Q: The target is an RNA polymerase sigma-70 region 4 domain-containing protein from Enterococcaceae.

Target sequence: MLKDNGRYSLSEIEFCLKNKSVLQQRAEATGNMSATVETVIDAENCLSKANLTANQSVVLQLRWLYNFTLKECGNILGVSVEAVRQSENSAKIKIQKVLDVWNEELLING

Starting minibinder: SDVDEAIREVIKVLKENGVTSKAEAILILATVIMDKFSHLSTEEKKELFREVLKSVKEFWKELGGDDDDDDDDDD

This is the structural model for those sequences.
């Protein structure tokens, strides 16, 4: 995973959401609401701007915030592992489009 | 109990939003647990999710009639 200074990668968005509670706990313990807290907020805003379908949104909740496996998520939703994987991938494409816009704006202004 | 409280909150939100989609109902369930029970570990949240899901399916069956029959043919 490569970090871009002043840029958001898809991997960073996924990491922040999968680790939201731990990252918020660390920010509170240090008394510093640093770039880590800002990145969690940006990740949540990114999801809201991605125009995900209800199906895509629920898949990301189960997969990223609950850490359910593909099989567990499929069992919960009554769909195949392949359907869960495709829905997650489609959601990632939408998130990447939002990130591409944001990162272009950062390059222009920064 | 956490299970009873979570069930009440999820059902309340489902009624308030007039939810007709299984995916939306599950999304609300997931969101309520993340928001209201953030102090639980991930494993505890998964366990709570599974217990509440059983009640949401019963609530859904009450609203939707026989949707459960489509998913469970072997009864």
């Amino acid at each position: 995973m490569l970090k871009d200074n002043g840029r958001y990668s898809l991997s960073e968005i996924e990491f922040c959401l999968k680790n939201k509670s731990v990252l918020q706990q660390r920010a509170e313990a240090t008394g510093n609401m640093s770039a880590t807290v800002e990145t969690v907020i940006d990740a949540e805003n990114c999801l809201s701007k991605a125009n995900l379908t209800a199906n895509q949104s629920v898949v990301l909740q189960l997969r990223w915030l609950y850490n359910f496996t593909l099989k567990e998520c499929g069992n919960i939703l009554g769909v195949s592992v392949e359907a869960v994987r495709q829905s997650e991938n489609s959601a990632k494409i939408k998130i990447q489009k939002v990130l591409d816009v944001w990162n272009e704006e950062l390059l222009i202004n920064g | 109990s956490d299970v009873d409280e979570a069930i009440r909150e999820v059902i309340k939100v489902l009624k308030e939003n007039g939810v007709t989609s299984k995916a939306e109902a599950i999304l609300i369930l997931a969101t309520v647990i993340m928001d209201k029970f953030s102090h639980l570990s991930t494993e505890e949240k998964k366990e709570l999710f599974r217990e509440v899901l059983k009640s949401v399916k019963e609530f859904w069956k009450e609203l939707g009639g026989d949707d459960d029959d489509d998913d469970d043919d072997d009864d």

A: Every structure and effect discussed here comes from comparing computed interfaces, and none is measured.

Q: What comes of changing the binder's alanine 23 to leucine and leucine 27 to methionine? On the target, Ala23 touches Ala54, and Leu27 lies against Ser57, Val58 and Gln61.

A: The modelled interface is essentially unchanged, so the starting design remains the current lead. Leu23 adds target Asn55 and Val58, while Met27 keeps only Val58. Gain and loss may cancel.

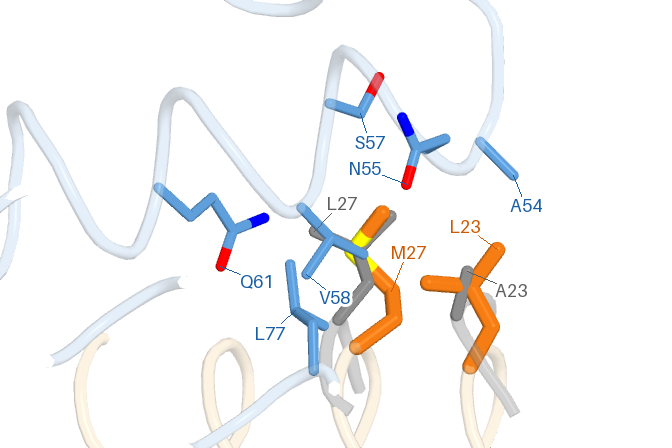
Alanine 23 to leucine and leucine 27 to methionine near target Ala54, Val58 and Gln61, with old side chains gray, new ones orange and target residues blue. Throughout, dashed lines are the polar contacts of just the one model drawn; only those that persist from model to model count as bonds in the text.

Q: And alanine 23 to threonine with leucine 27 to glycine, at those same contacts?

A: The predicted effect is neutral, and neither is kept. Thr23 meets target Asn55 and Val58, Gly27 hardly reaches the target, and binder Ala30 picks up target Gln61. Leu27's side chain seems dispensable in this combination.

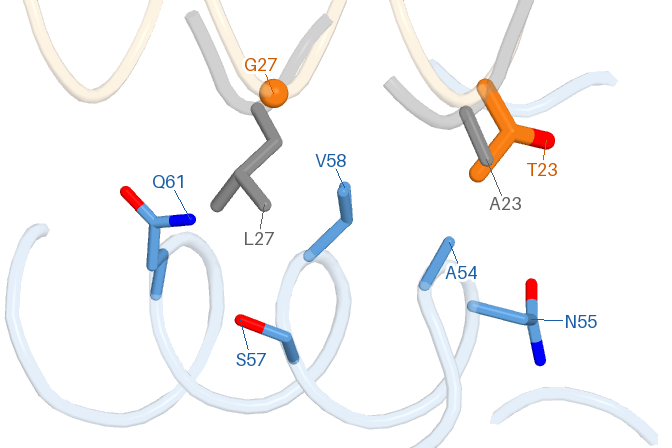
Alanine 23 to threonine and leucine 27 to glycine, beside target Asn55, Val58 and Gln61.

Q: What about glutamate 24 to arginine, leucine 27 to valine and leucine 29 to asparagine? Glu24 grazes target Ala54, and Leu29 grazes target Tyr66.

A: The modelled interface deteriorates sharply, leaving no reliable pose. Valine and asparagine both favor helices less than leucine does, so the binder's second helix may suffer, but the three replacements cannot be separated.

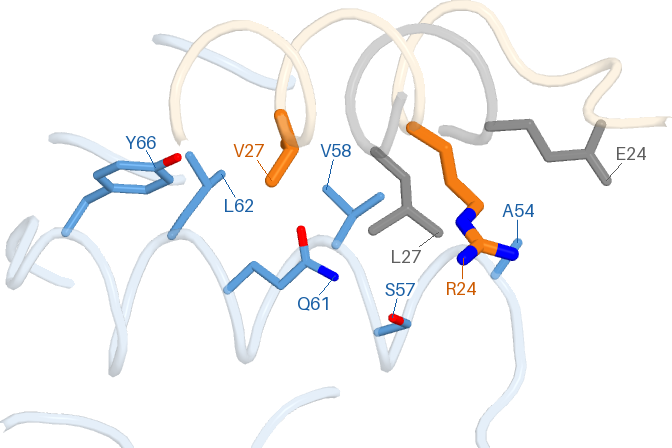
Leucine 27 to valine and glutamate 24 to arginine, near target Ala54, Val58 and Gln61.

Q: Next come lysine 22 to arginine and lysine 46 to methionine. Lys22 brushes target Ile76 and Leu77; Lys46 rests on target Phe68 and forms a salt bridge with Glu72.

A: The predicted effect is strongly negative, and the binder cannot be placed with confidence. Uncharged methionine cannot form that bridge, a possible cause, though Arg22 may contribute.

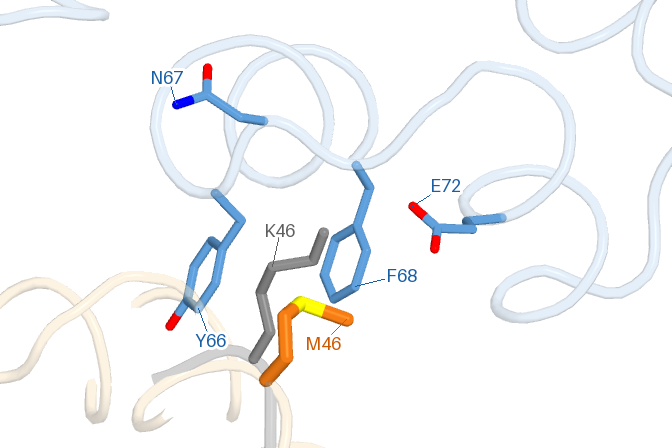
Lysine 46 to methionine, laid onto the earlier pose beside target Phe68 and Glu72.

Q: How do leucine 27 to phenylalanine and alanine 30 to valine fare? Ala30 sits against target Tyr66 and hydrogen-bonds to it through its backbone.

A: The modelled interface deteriorates greatly. Phe27 touches only target Val58, while Val30 keeps its Tyr66 contacts and adds target Gln61 and Leu62. Extra bulk may crowd this stretch, although the contacts do not show which replacement is responsible.

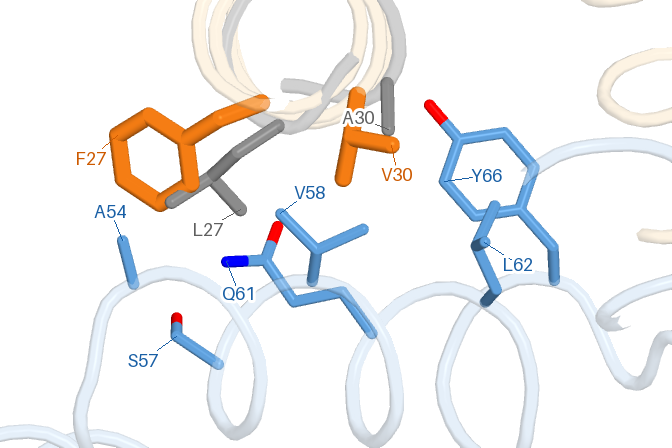
Alanine 30 to valine and leucine 27 to phenylalanine, facing target Val58, Gln61, Leu62 and Tyr66.

Q: What of threonine 31 to glutamine, serine 38 to arginine and histidine 39 to leucine? Thr31 skims target Gln61, and the other two, in a binder loop, have no stable contact.

A: The modelled interface improves, making this variant the current lead. Arg38 forms a salt bridge with target Glu28, and Leu39 leans on Glu28 while its backbone hydrogen-bonds to target Gln25. Gln31 stays peripheral, and binder Lys22 settles against target Leu77. The loop probably supplies a new anchor.

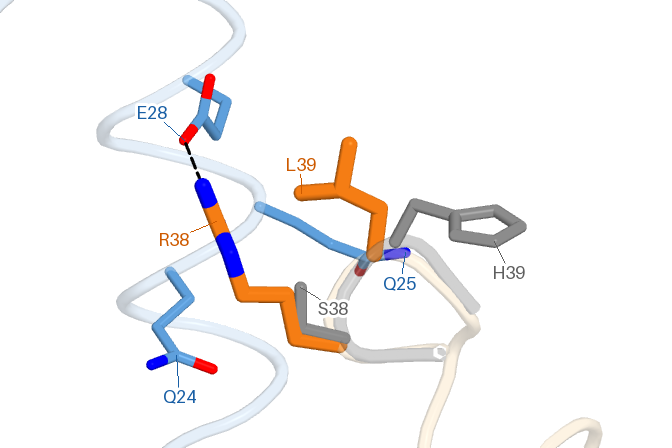
Histidine 39 to leucine and serine 38 to arginine near target Gln25 and Glu28, with the old binder laid onto the new pose.

Q: From there, what about isoleucine 33 to tryptophan, leucine 39 to glutamine and threonine 42 to serine? Ile33 and Thr42 both contact target Tyr66, and Leu39 has those loop contacts.

A: A large negative effect is predicted, with no dependable pose. Tryptophan may be too big beside Tyr66, and the other replacements remove nonpolar surface. Any could be responsible.

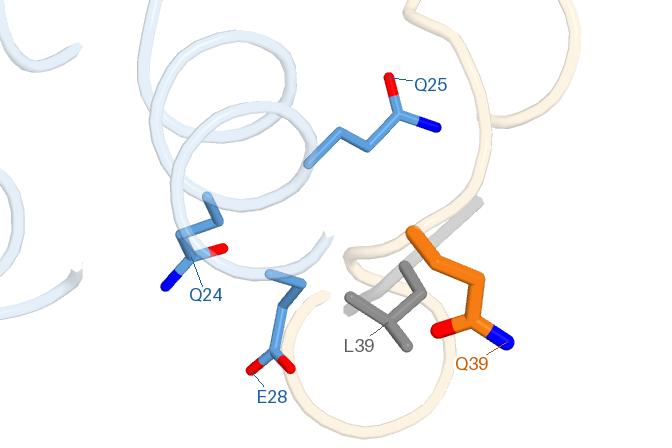
Leucine 39 to glutamine, laid onto the earlier pose by target Gln25 and Glu28.

Q: Consider alanine 23 to leucine, isoleucine 26 to threonine and arginine 50 to alanine. On the target, Ala23 now touches Asn55, Ile26 nestles against Val58, Ile76 and Leu77, and Arg50 pairs with Glu72.

A: The modelled interface deteriorates severely, and no trustworthy pose emerges. Leu23 was tolerated earlier, so the likelier causes are polar threonine on a hydrophobic patch, the lost salt bridge, or both.

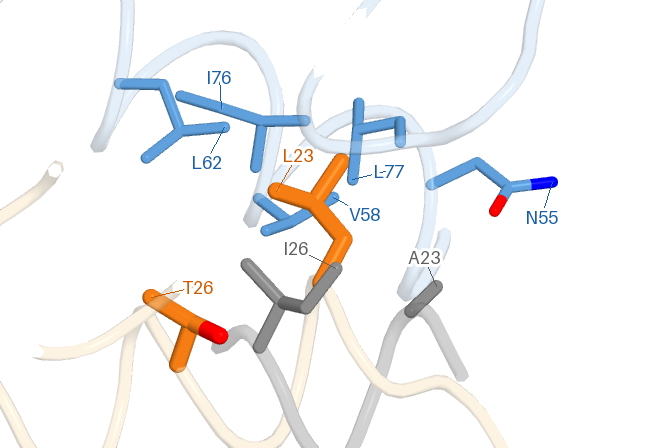
Alanine 23 to leucine and isoleucine 26 to threonine, laid onto the earlier pose near target Val58, Ile76 and Leu77.

Q: And alanine 23 to phenylalanine with lysine 45 to phenylalanine? Lys45 hydrogen-bonds to target Ser21 and lies along Tyr66.

A: The predicted effect is negative. Phe23 reaches target Ala54, Asn55, Val58 and Leu77, and Phe45 meets target Tyr66 and Phe68. But the binder shifts, losing hydrogen bonds from positions 30 and 45 and some packing by Ile26 and Leu27. The rings seem to gain contacts at their neighbors' expense.

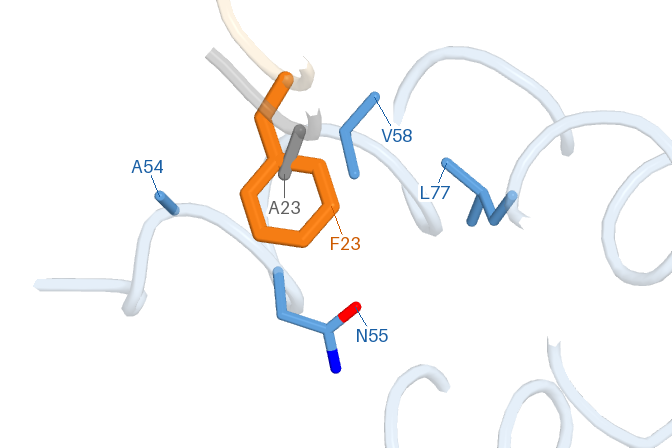
Alanine 23 to phenylalanine, among target Ala54, Asn55, Val58 and Leu77.

Q: What follows from glutamate 24 to valine, at the fringe of target Ala54, and leucine 39 to histidine, at target Gln25 and Glu28?

A: The modelled interface deteriorates markedly as the pose moves. Val24 stays marginal, His39 only brushes Gln25, and binder Arg38 and Lys22 lose their target partners. This suggests Leu39 helps seat the loop, though Val24 could also matter.

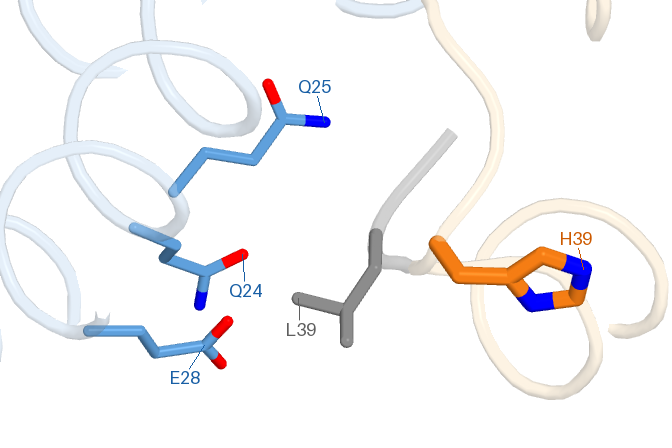
Leucine 39 to histidine, next to target Gln25 and Glu28.

Q: How about lysine 45 to threonine and aspartate 70 to asparagine? Lys45 contacts target Ser21 and Tyr66, while Asp70 just reaches target Gly78.

A: Here the predicted effect is negative. Thr45 keeps Tyr66 but loses the Ser21 hydrogen bond, and Asn70 holds no contact. Binder Leu39, Thr42 and Lys46 also lose packing. Threonine is probably too short to stand in for lysine.

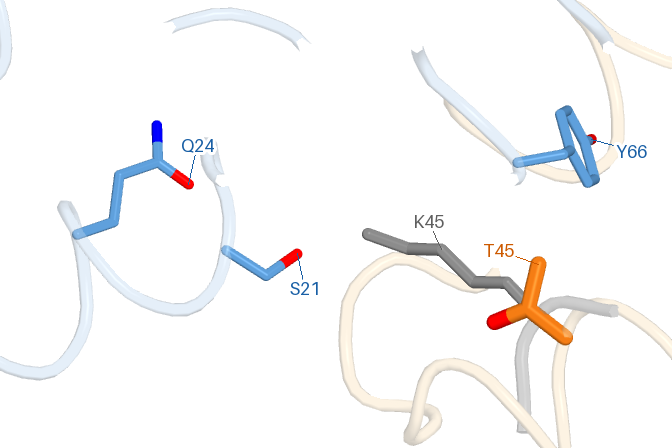
Lysine 45 to threonine, with target Ser21, Gln24 and Tyr66.

Q: What about leucine 39 to phenylalanine and lysine 46 to arginine? Leu39 meets target Gln25 and Glu28, and Lys46 now rests on target Tyr66 and Phe68.

A: The modelled interface holds about level, so the current lead stays. Phe39 retains the backbone bond to Gln25 but leaves Glu28, while Arg46 adds a hydrogen bond to Tyr66's backbone. These may offset each other.

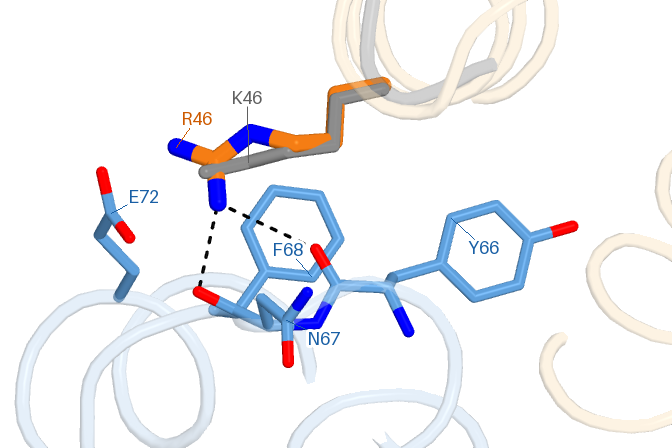
Lysine 46 to arginine, near target Tyr66, Phe68 and Glu72.

Q: Take lysine 22 to glutamate, glutamate 24 to histidine and leucine 27 to methionine. On the target, Lys22 touches Leu77, Glu24 grazes Ala54, and Leu27 covers Ser57, Val58 and Gln61.

A: The predicted effect is heavily negative, with the binder's placement uncertain. Met27 was tolerated before, which points toward the charge changes at 22 and 24, though the contacts offer no clear explanation.

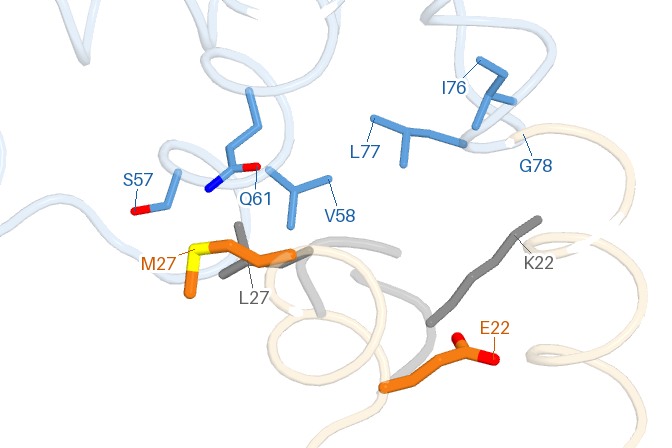
Leucine 27 to methionine and lysine 22 to glutamate, near target Val58, Gln61 and Leu77.

Q: And phenylalanine 49 to glycine with lysine 57 to histidine? Phe49 sits among target Leu62, Tyr66, Phe68 and Ile76; Lys57 has no lasting target contact.

A: The modelled interface deteriorates drastically and yields no credible pose. Glycine probably empties that hydrophobic pocket and loosens the binder's third helix, though His57 is not tested separately.

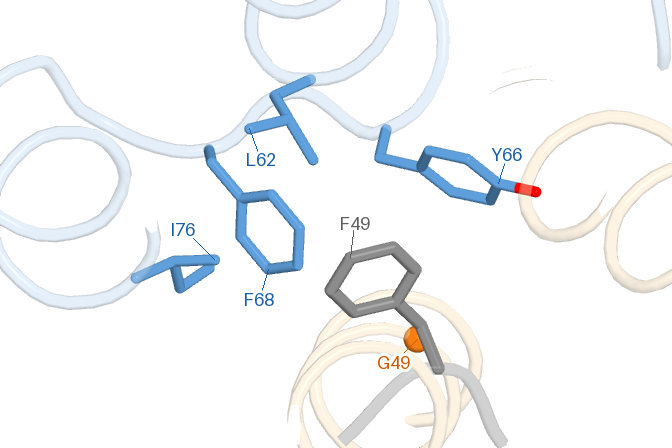
Phenylalanine 49 to glycine, amid target Leu62, Tyr66, Phe68 and Ile76.

Q: What happens with alanine 23 to valine, beside target Asn55, and threonine 42 to leucine, against target Tyr66?

A: The predicted effect is positive, and both join the current lead. Val23 contacts target Ala54, Asn55 and Val58, and Leu42 stays on Tyr66. Binder Asp35 gains a salt bridge to target Lys20, while binder Lys22 and Lys45 lose some packing. Modestly larger nonpolar side chains may fit more snugly, but neither earns sole credit.

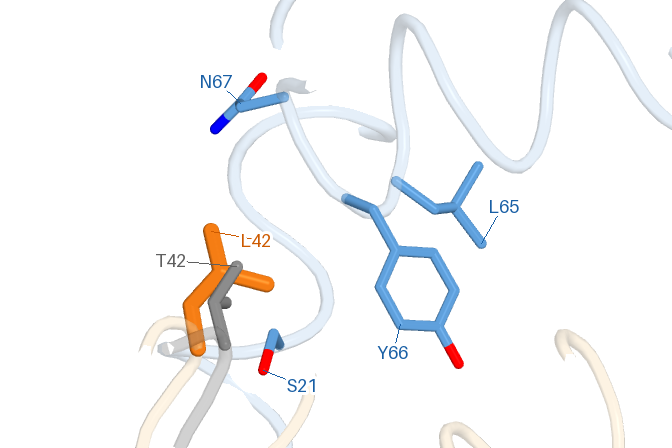
Threonine 42 to leucine, by target Ser21, Leu65 and Tyr66.

Q: What about lysine 46 to arginine with tryptophan 60 to leucine? Lys46 lies on target Tyr66 and Phe68, and Trp60 makes no consistent target contact.

A: The modelled interface improves, and this variant becomes the current lead. Arg46 keeps that packing, hydrogen-bonds to the backbones of target Tyr66 and Asn67, and forms a salt bridge with Glu72. Leu60 makes no steady contact. Arginine's broad charged tip plausibly helps, but it brought no net gain alongside Phe39, so its surroundings or Leu60 may matter.

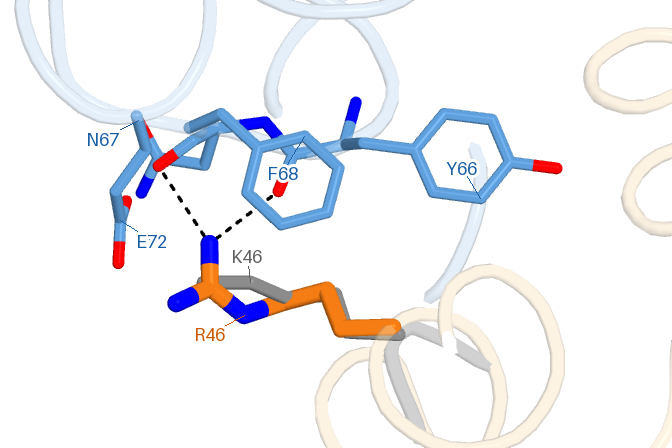
Lysine 46 to arginine, with target Tyr66, Asn67, Phe68 and Glu72.

Q: How do leucine 29 to methionine and leucine 39 to isoleucine compare? Leu29 skims target Tyr66, and Leu39 engages target Gln25 and Glu28.

A: Little effect is predicted, and neither is carried forward. Met29 remains marginal, Ile39 keeps the Gln25 bond without the Glu28 packing, and binder Leu42 adds target Asn67. As with Phe39, the backbone bond may matter more than that packing.

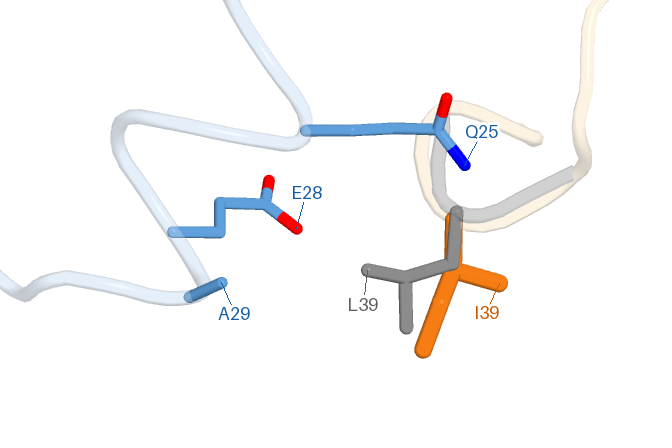
Leucine 39 to isoleucine, near target Gln25, Glu28 and Ala29.

Q: And glutamine 31 to threonine, methionine 34 to proline and leucine 39 to tyrosine? On the target, Gln31 grazes Gln61, Leu39 holds Gln25 and Glu28, and Met34 touches Lys20, Leu65 and Tyr66, with backbone hydrogen bonds to Gln24 and Tyr66.

A: The modelled interface deteriorates substantially. Thr31 stays peripheral, Pro34 keeps only the Leu65 and Tyr66 packing, and Tyr39 loses steady contact. Proline may distort the helix leading into the loop, and tyrosine may suit the loop poorly.

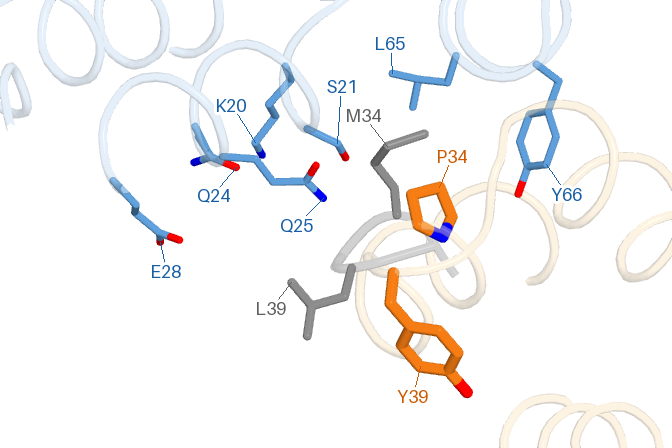
Methionine 34 to proline and leucine 39 to tyrosine, near target Gln24, Gln25, Leu65 and Tyr66.

Q: Which design is best overall?

A: It carries Val23, Gln31, Arg38, Leu39, Leu42, Arg46 and Leu60, and its confidently modelled interface is far better than the starting one.

Final sequence: SDVDEAIREVIKVLKENGVTSKVEAILILAQVIMDKFRLLSLEEKRELFREVLKSVKEFLKELGGDDDDDDDDDD

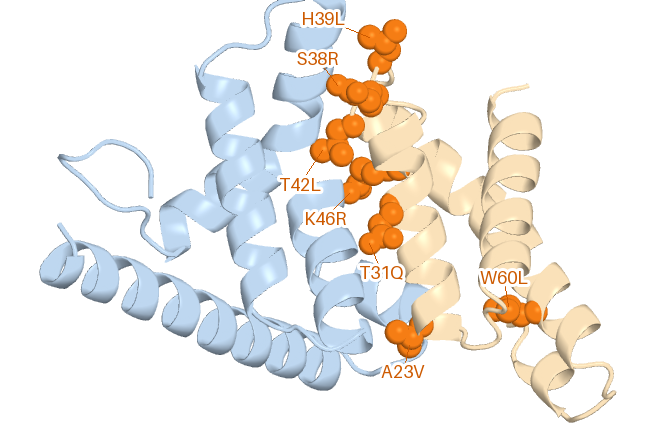
The final complex, with the target pale blue, the binder pale orange and side chains that differ from the start as orange spheres.

Q: What does this target want from a binder?

A: The predictions favor a nonpolar core, with binder Ala30, Ile33, Met34, Leu42 and Phe49 around target Tyr66, and binder Val23 and Ile26 against target Val58. Around it they favor long, positively charged side chains: Arg38 for target Glu28, Lys45 for target Ser21 and Gln24, and Arg46 and Arg50 for target Glu72. At binder position 39, leucine, isoleucine or phenylalanine preserves the backbone bond to target Gln25.

Although every variant combines replacements, the predictions argue against shrinking binder Ile26 or Phe49, enlarging Ala30 or Ile33, putting proline at 34 or a polar group at 39, and removing the positive charges at 45, 46 or 50.